# Fitting a nanobody to an archaeal DUF5678 protein

The target is a DUF5678 domain-containing protein from the TACK group of archaea. Its binding site combines helical surfaces, β-strands and neighbouring loops. All structures and outcomes here are model predictions, and experiments might show otherwise.

Target sequence: MTLVVKKVDERKLREFKAEAIRRGLTLSQAIEEAMDLWLSSRLLLTEADANNEAYAREKERLLKEHRGMYAVFAHARLVGVYATLDEVIAALKGIRPKHAVVVKVGEDKGGELEWWGGSTFL

Starting nanobody: QVQLQESGGGLVQAGGSLRLSCAASGTYLIILTLGWYRQAPGKEREFVAAIDIYGDTNYADSVKGRFTISRDNAKNTVYLQMNSLKPEDTAVYYCAVSLSLSDRRGNFQYWGQGTQVTVSS

Modelled complex:
């Protein structure tokens, strides 16, 4: 498929092409890597926020009923609560999400999840 | 706050072995993808290896057959066994984490402070 882009910053494009050469990539391969990075970063942030919010909604109940177990959140919902990480891995294989929140219930500080690249519960 | 602490670096003769480890602390999440990058003086940081929560691995061509990545999921800890070391492996090695199960390279969002590996000829 052919892509045509107009009004691109010439200095940025020149540096991008030079970097592709240094990495041994064609321009097409470098562009696809950049698209993957852009899509994954945005998609990941959105999914991470949704999954963290789902955990926040369920946290109080989980602490009362399932302390010491693993809770799995994906696609903005609680997927399940499991006694072992082997069970967690099996559940994740069954749905193959791009992102998940896996929490051992009762081990988070202050009831909030933080990630250095984006706190969801400030 | 999440902290990544690498250890196991040092000075070793060519042909020797080192085992790096990196533990994530200050987080209650089980990390889905863990990896290693390295940066030699004057060069860009480059991918070395990654392993996901399923145990699936990916290696840079320059290290295949010599390096082995492994992890302990419950401890959020990743290891890098480095065998048959060459002077070209001299670099600062950084562990890295990702929140995505589809990330392979360059999408790691948090990095450790690094550990120096020096391979003398």
């Amino acid at each position: 498929m052919t892509l045509v882009v107009k009004k691109v910053d010439e200095r940025k494009l020149r540096e991008f092409k030079a970097e592709a050469i240094r990495r041994g990539l064609t321009l097409s391969q470098a562009i696809e890597e950049a698209m993957d990075l852009w899509l994954s970063s945005r998609l990941l942030l959105t999914e991470a926020d949704a999954n963290n919010e789902a955990y926040a909604r369920e946290k109080e109940r989980l602490l009362k009923e399932h302390r010491g177990m693993y809770a799995v959140f994906a696609h903005a919902r609680l997927v399940g609560v499991y006694a072992t990480l082997d069970e967690v891995i099996a559940a994740l294989k069954g749905i193959r999400p791009k992102h998940a929140v896996v929490v051992k219930v009762g081990e988070d500080k202050g009831g909030e999840l933080e990630w250095w690249g984006g706190s969801t519960f400030l | 706050q999440v902290q990544l602490q690498e250890s196991g670096g040092g000075l070793v003769q060519a042909g020797g072995s080192l085992r790096l480890s990196c533990a994530a602390s200050g987080t209650y999440l089980i990390i889905l993808t863990l990896g290693w990058y390295r940066q030699a003086p004057g060069k860009e940081r480059e991918f070395v290896a990654a392993i996901d929560i399923y145990g699936d691995t990916n290696y840079a061509d320059s290290v295949k057959g010599r390096f082995t990545i492994s992890r302990d999921n419950a401890k959020n800890t990743v290891y890098l066994q480095m065998n048959s070391l060459k002077p070209e492996d001299t670099a600062v090695y950084y562990c890295a984490v990702s929140l995505s199960l589809s990330d392979r390279r360059g999408n790691f969002q948090y990095w450790g402070q690094g550990t120096q590996v020096t391979v003398s000829s």

Each chain is numbered sequentially, without an antibody numbering scheme, and every mutation belongs to the nanobody. At the start, CDR1 pairs with the target's strand at V102, CDR2 rests on its helix around I89, and CDR3 follows its loop at P97–H99.

## Y54K/S102E

Y54 in CDR2 lies against target I89, L92 and K93 and hydrogen-bonds to the L92 backbone, while S102 in CDR3 grazes target K98. The mutations are predicted to weaken binding greatly. No reliable pose emerges. Lysine probably suits the hydrophobic helix face poorly, though its effect cannot be separated from the glutamate's.

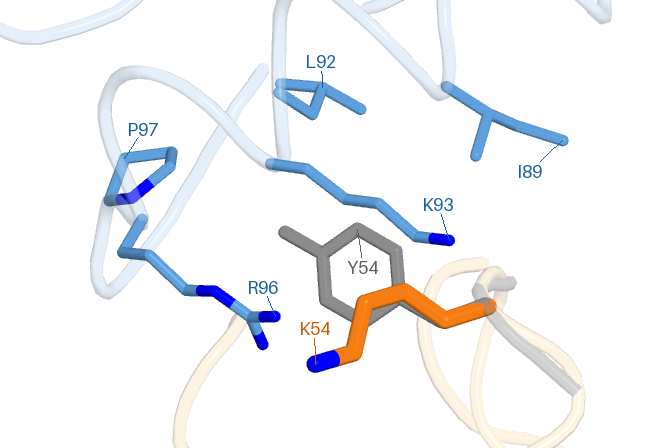
Y54K overlaid on the earlier pose, with the old side chain gray, the new one orange, and target I89, L92 and K93 blue. Here and below, any dashes link polar atoms that lie close in one sampled model; the text counts only contacts that most of the models share.

## L32N/L99S/N107Y

L32 in CDR1 contacts target A100; in CDR3, L99 meets target H99 and N107 brushes target L37. The predicted effect is negative, and the nanobody's placement becomes uncertain. Exchanging two leucines for polar residues plausibly removes useful nonpolar contact.

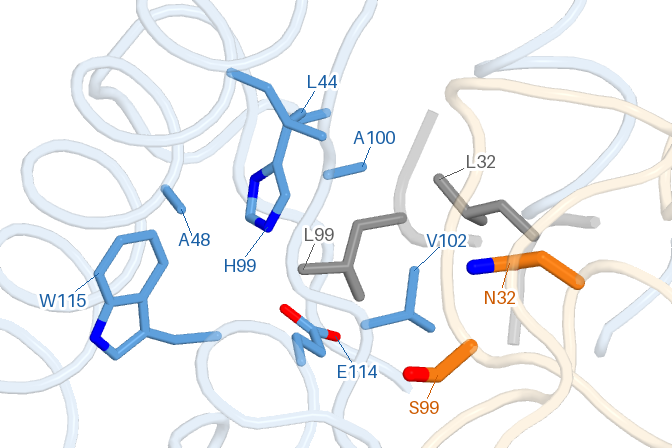
L32N and L99S near target H99, A100 and V102.

## I53Y/L101F/Q109W

I53 in CDR2 touches target I89. In CDR3, L101 rests on target P97 and pairs with the K98 backbone, while Q109 has no lasting partner. This design is far inferior by the score and lacks a dependable pose. Three larger aromatic side chains may be too much bulk to accommodate.

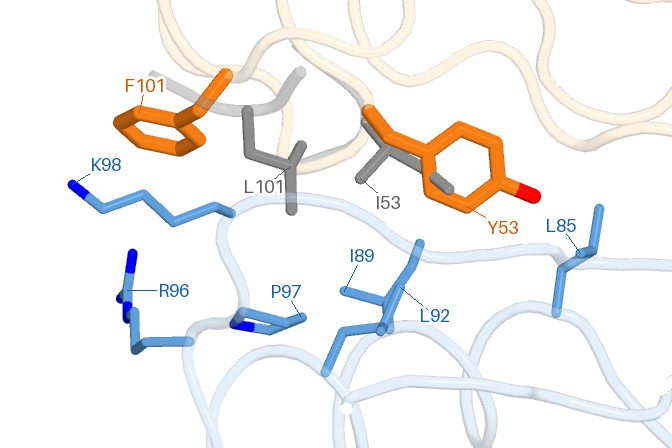
L101F and I53Y superimposed on the earlier pose, with target I89, P97 and K98.

## Q109D

Q109, which makes no stable target contact, now changes alone. The mutation is predicted to be damaging. The resulting pose is uncertain, and the contacts offer no explanation.

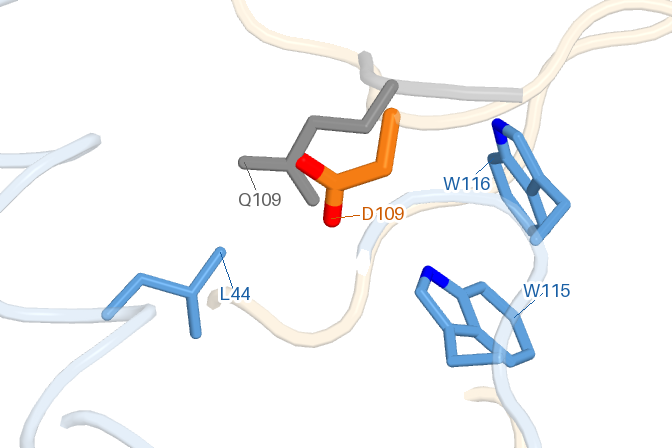
Q109D placed on the earlier pose, with target L44, W115 and W116.

## I30L/N107H

I30 in CDR1 meets target V102 through both packing and backbone hydrogen bonding, and N107 skims target L37. The pair is predicted to weaken binding, leaving the starting nanobody as the best design so far. No clear binding arrangement emerges. Being β-branched, isoleucine may support strand pairing better than leucine, although N107H could also be responsible.

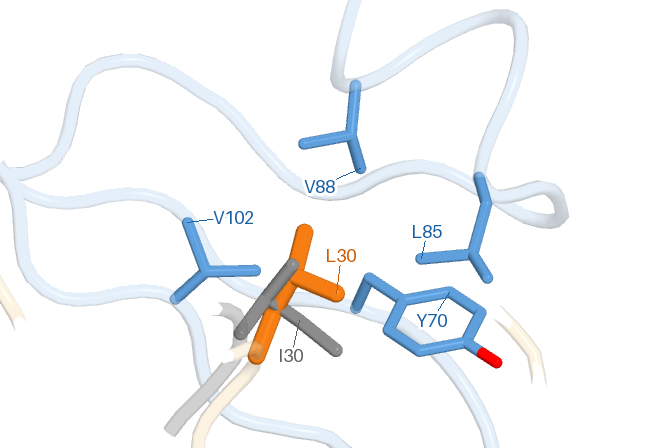
I30L among target Y70, L85 and V102.

## Y54F/Y110D

Y54 covers target I89, L92 and K93 and bonds to the L92 backbone; Y110 in CDR3 has no persistent contact. The mutations are predicted to strengthen binding, and both are carried forward.

F54 keeps the helix packing without the hydrogen bond, and D110 finds no steady partner. The pose shifts, giving nanobody Y28 a backbone hydrogen bond with target K104 and bringing I30 against target Y70. The ring at position 54 seems to matter more than the hydroxyl, but neither mutation can be credited alone.

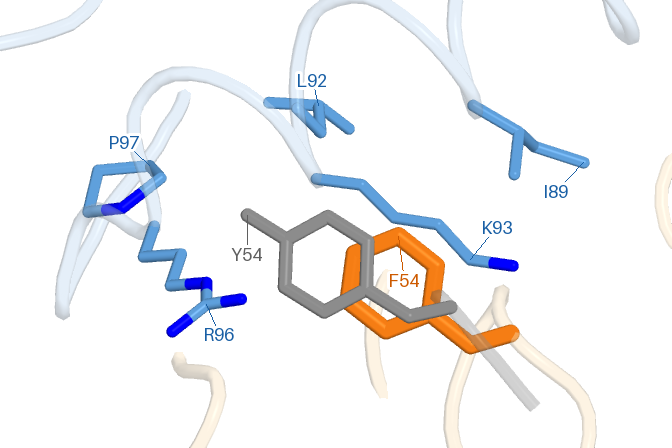
Y54F beside target I89, L92 and K93.

## T27D

T27 in CDR1 has no consistent contact with the target. Aspartate here is predicted to be severely damaging, and no trustworthy pose results. Repulsion from the nearby acidic target residues D108 and E112 is one possible cause.

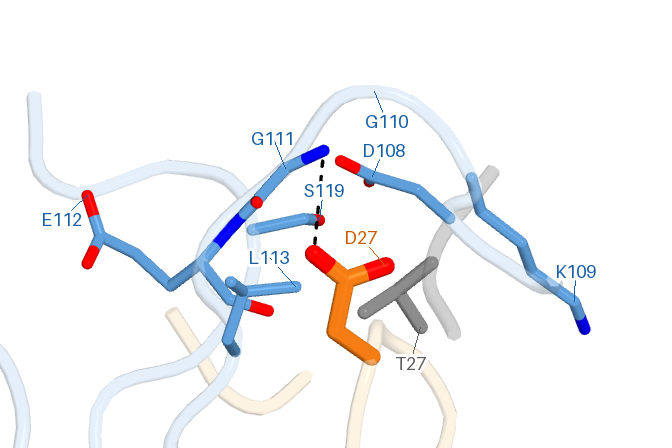
T27D with the target loop around D108, K109 and E112.

## Y28G

Y28 in CDR1 contacts target Y55, V103, E107, D108 and E114, and pairs with the K104 backbone. Removing its side chain is predicted to be advantageous, and this becomes the best design so far.

The pose shifts again, with G28 only lightly touching target V102–K104, E107, D108 and E112. Glycine's small size and backbone freedom may let CDR1 settle more comfortably along the strand. A side chain with many neighbours is not necessarily helping.

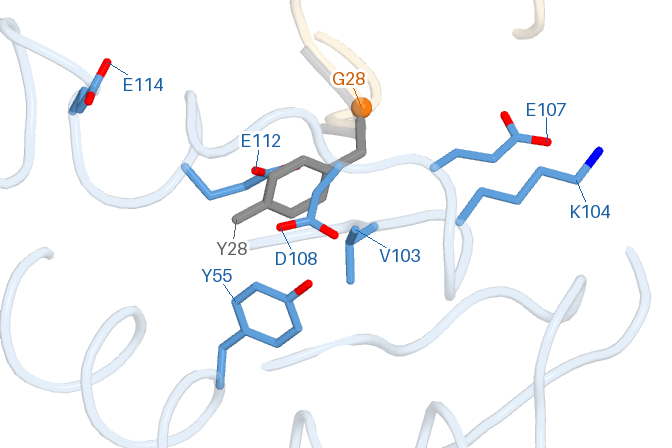
Y28G amid target Y55, V103, K104, E107 and D108.

## I53V/Q109L

I53 sits on target I89, and Q109 now reaches target W115. The design is inferior by the score. V53 retains the I89 contact, L109 lies on target W116, and nanobody L99 gains contact with target H99. These contacts do not readily explain the decline, though valine may cover the helix less fully.

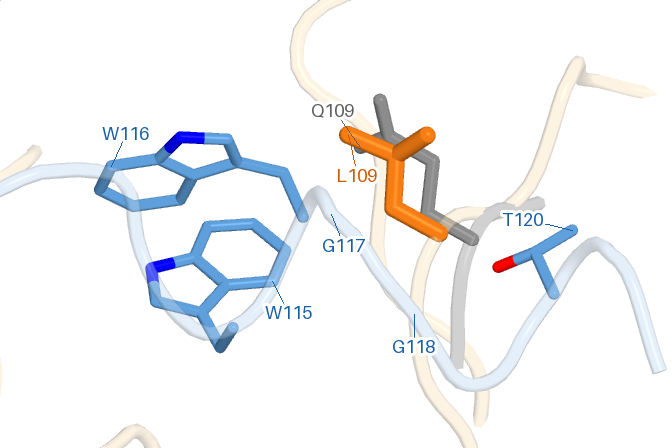
Q109L near target W115, W116 and G117.

## L29Y/N58D

L29 in CDR1 touches target V103 and E112, whereas N58 in CDR2 has no regular partner. The predicted effect is positive, and both mutations are kept.

Y29 spreads across target Y55, V101, V103, D108, E112 and W116, while D58 remains unengaged. An aromatic ring filling this partly aromatic surface is the likelier explanation, although the added charge may contribute.

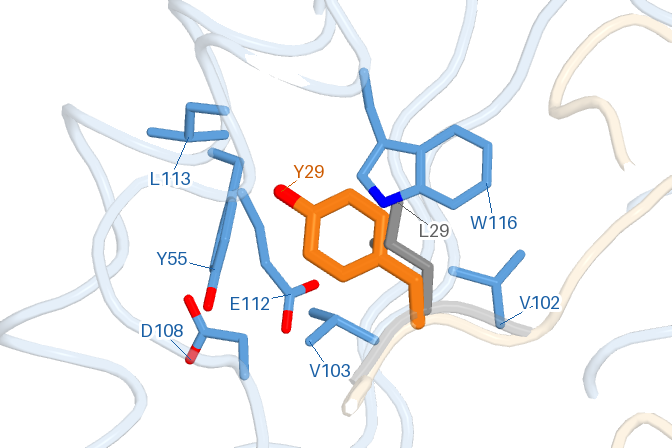
L29Y with target Y55, V103, D108, E112 and W116.

## G28R/L101F

G28 now forms backbone hydrogen bonds with target K104 and E107, and L101 engages target P97 and K98. The mutations are predicted to weaken binding sharply.

In a shifted pose, R28 forms a salt bridge with target D108 and a hydrogen bond to Y55, but loses the E107 bond and approaches the target's positively charged K59. Nanobody Y29 also leaves target D108, while F101 preserves leucine's contacts. Crowding and repulsion may outweigh the salt bridge, though L101F could share the blame.

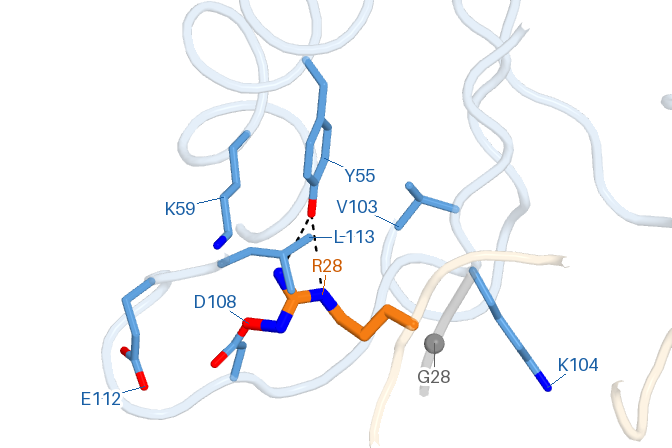
G28R among target Y55, K59, K104 and D108.

## L99Y/S102W

In CDR3, L99 leans on target W116 and S102 on target K98. Enlarging both is predicted to be damaging.

Both contacts survive, and Y99 adds target G117. Elsewhere, G28 loses its bond to target E107, I53 leaves target I89, and Y29 trades target D108 for E114. Extra bulk in CDR3 may disturb the seating of the other loops.

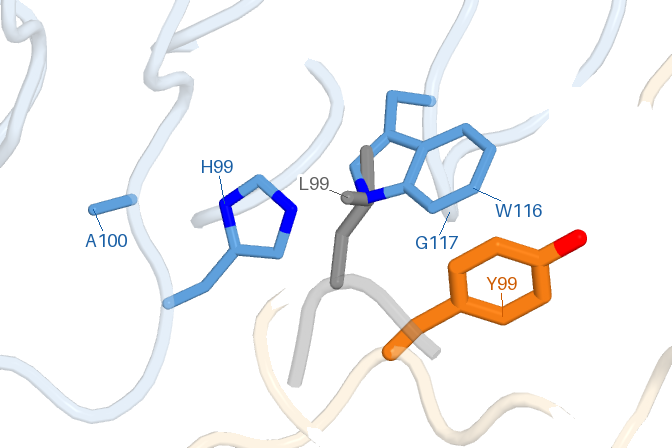
L99Y beside target H99, A100, W116 and G117.

## G28A/L32F

G28 pairs with the backbone of target K104 and E107, and L32 rests on target A100. The predicted effect is strongly negative.

A28 gives up both bonds, instead touching target E107 and bonding through its backbone to E112. F32 adds target V102, but nanobody I30, S102 and Q109 lose their packing against target Y70, K98 and W116, respectively. Either the added methyl or the larger ring could be pushing CDR1 out of place.

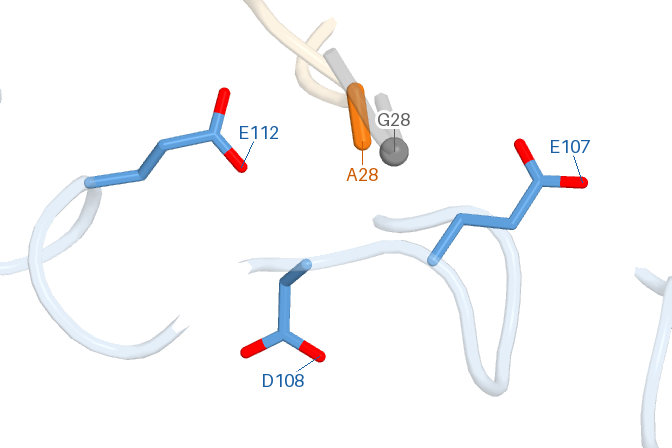
G28A next to target E107, D108 and E112.

## G28K/Q109M

G28 bonds to target K104 and E107, while Q109 lies against target W116 and hydrogen-bonds to its backbone. By the score, this design is inferior to the best design so far.

K28 contacts target V103 and D108 and bonds instead to the G111 and E112 backbones. M109 touches target W116 and G117 without a hydrogen bond, and Y29 exchanges target D108 for N52 and E114. The new interactions apparently fail to repay the lost ones.

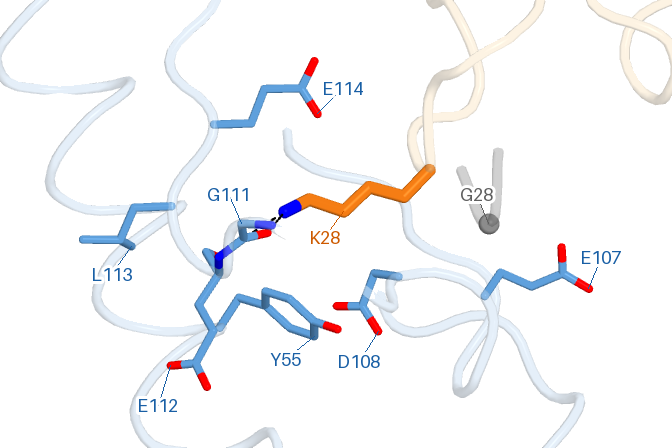
G28K with target D108, G111 and E112.

## S100D/Q109D/D110Y

In CDR3, S100 grazes target K98, Q109 touches and bonds to target W116, and D110 contacts target W115. The combination is predicted to strengthen binding, and all three mutations are retained.

D100 still only brushes target K98. D109 and the restored Y110 both meet target W116, and D109 bonds to the G117 backbone. In CDR1, T27 and Y29 gain hydrogen bonds to target E114, while Y29 leaves target V103. A better hold on this target loop is a plausible cause. Q109D alone is unfavorable in the starting design, so either its surroundings now suit it or its companions offset its cost.

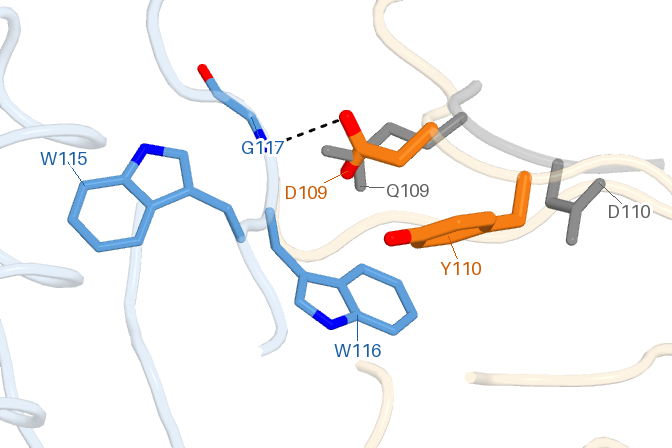
Q109D and D110Y near target W115, W116 and G117.

## Y28G/L29Y/Y54F/N58D/S100D/Q109D

These mutations define the best design overall. It is predicted to bind far better than the starting nanobody, and its interface is modelled with confidence.

Final nanobody: QVQLQESGGGLVQAGGSLRLSCAASGTGYIILTLGWYRQAPGKEREFVAAIDIFGDTDYADSVKGRFTISRDNAKNTVYLQMNSLKPEDTAVYYCAVSLDLSDRRGNFDYWGQGTQVTVSS

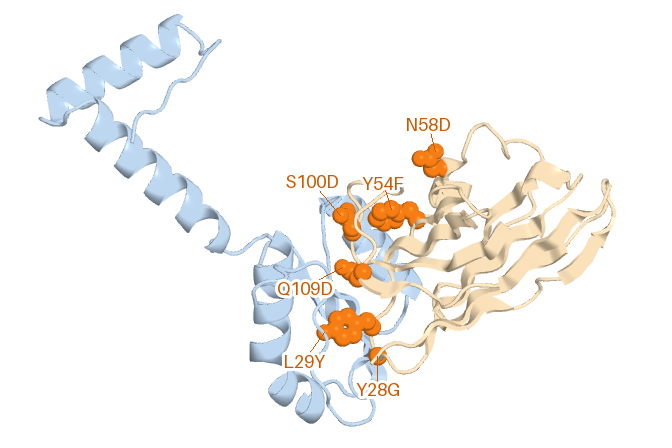
The whole final complex, with the target pale blue, the nanobody pale orange, and side chains that differ from the start as orange spheres.

## What this target wants from a binder

The predictions favor backbone pairing supported by hydrophobic packing. Nanobody G28 and I30 pair with target K104 and V102, while L99 and L101 pair with target A100 and K98. Glycine is preferred at position 28, with an aromatic residue at 29 to reach target Y55, V101 and W116.

Isoleucine at 53 and an aromatic ring at 54 suit the target helix around I89. Target W116 gathers nanobody V2, Y29, I31, V97, L99, D109 and Y110, a mostly nonpolar group in which position 109 appears best served by a side chain that can hydrogen-bond.

The predictions disfavor aspartate at 27 and any side chain tried at 28. On the weaker evidence of combined mutations, they also discourage lysine at 54 and favor keeping the original aliphatic residues at 30, 32, 53, 99 and 101.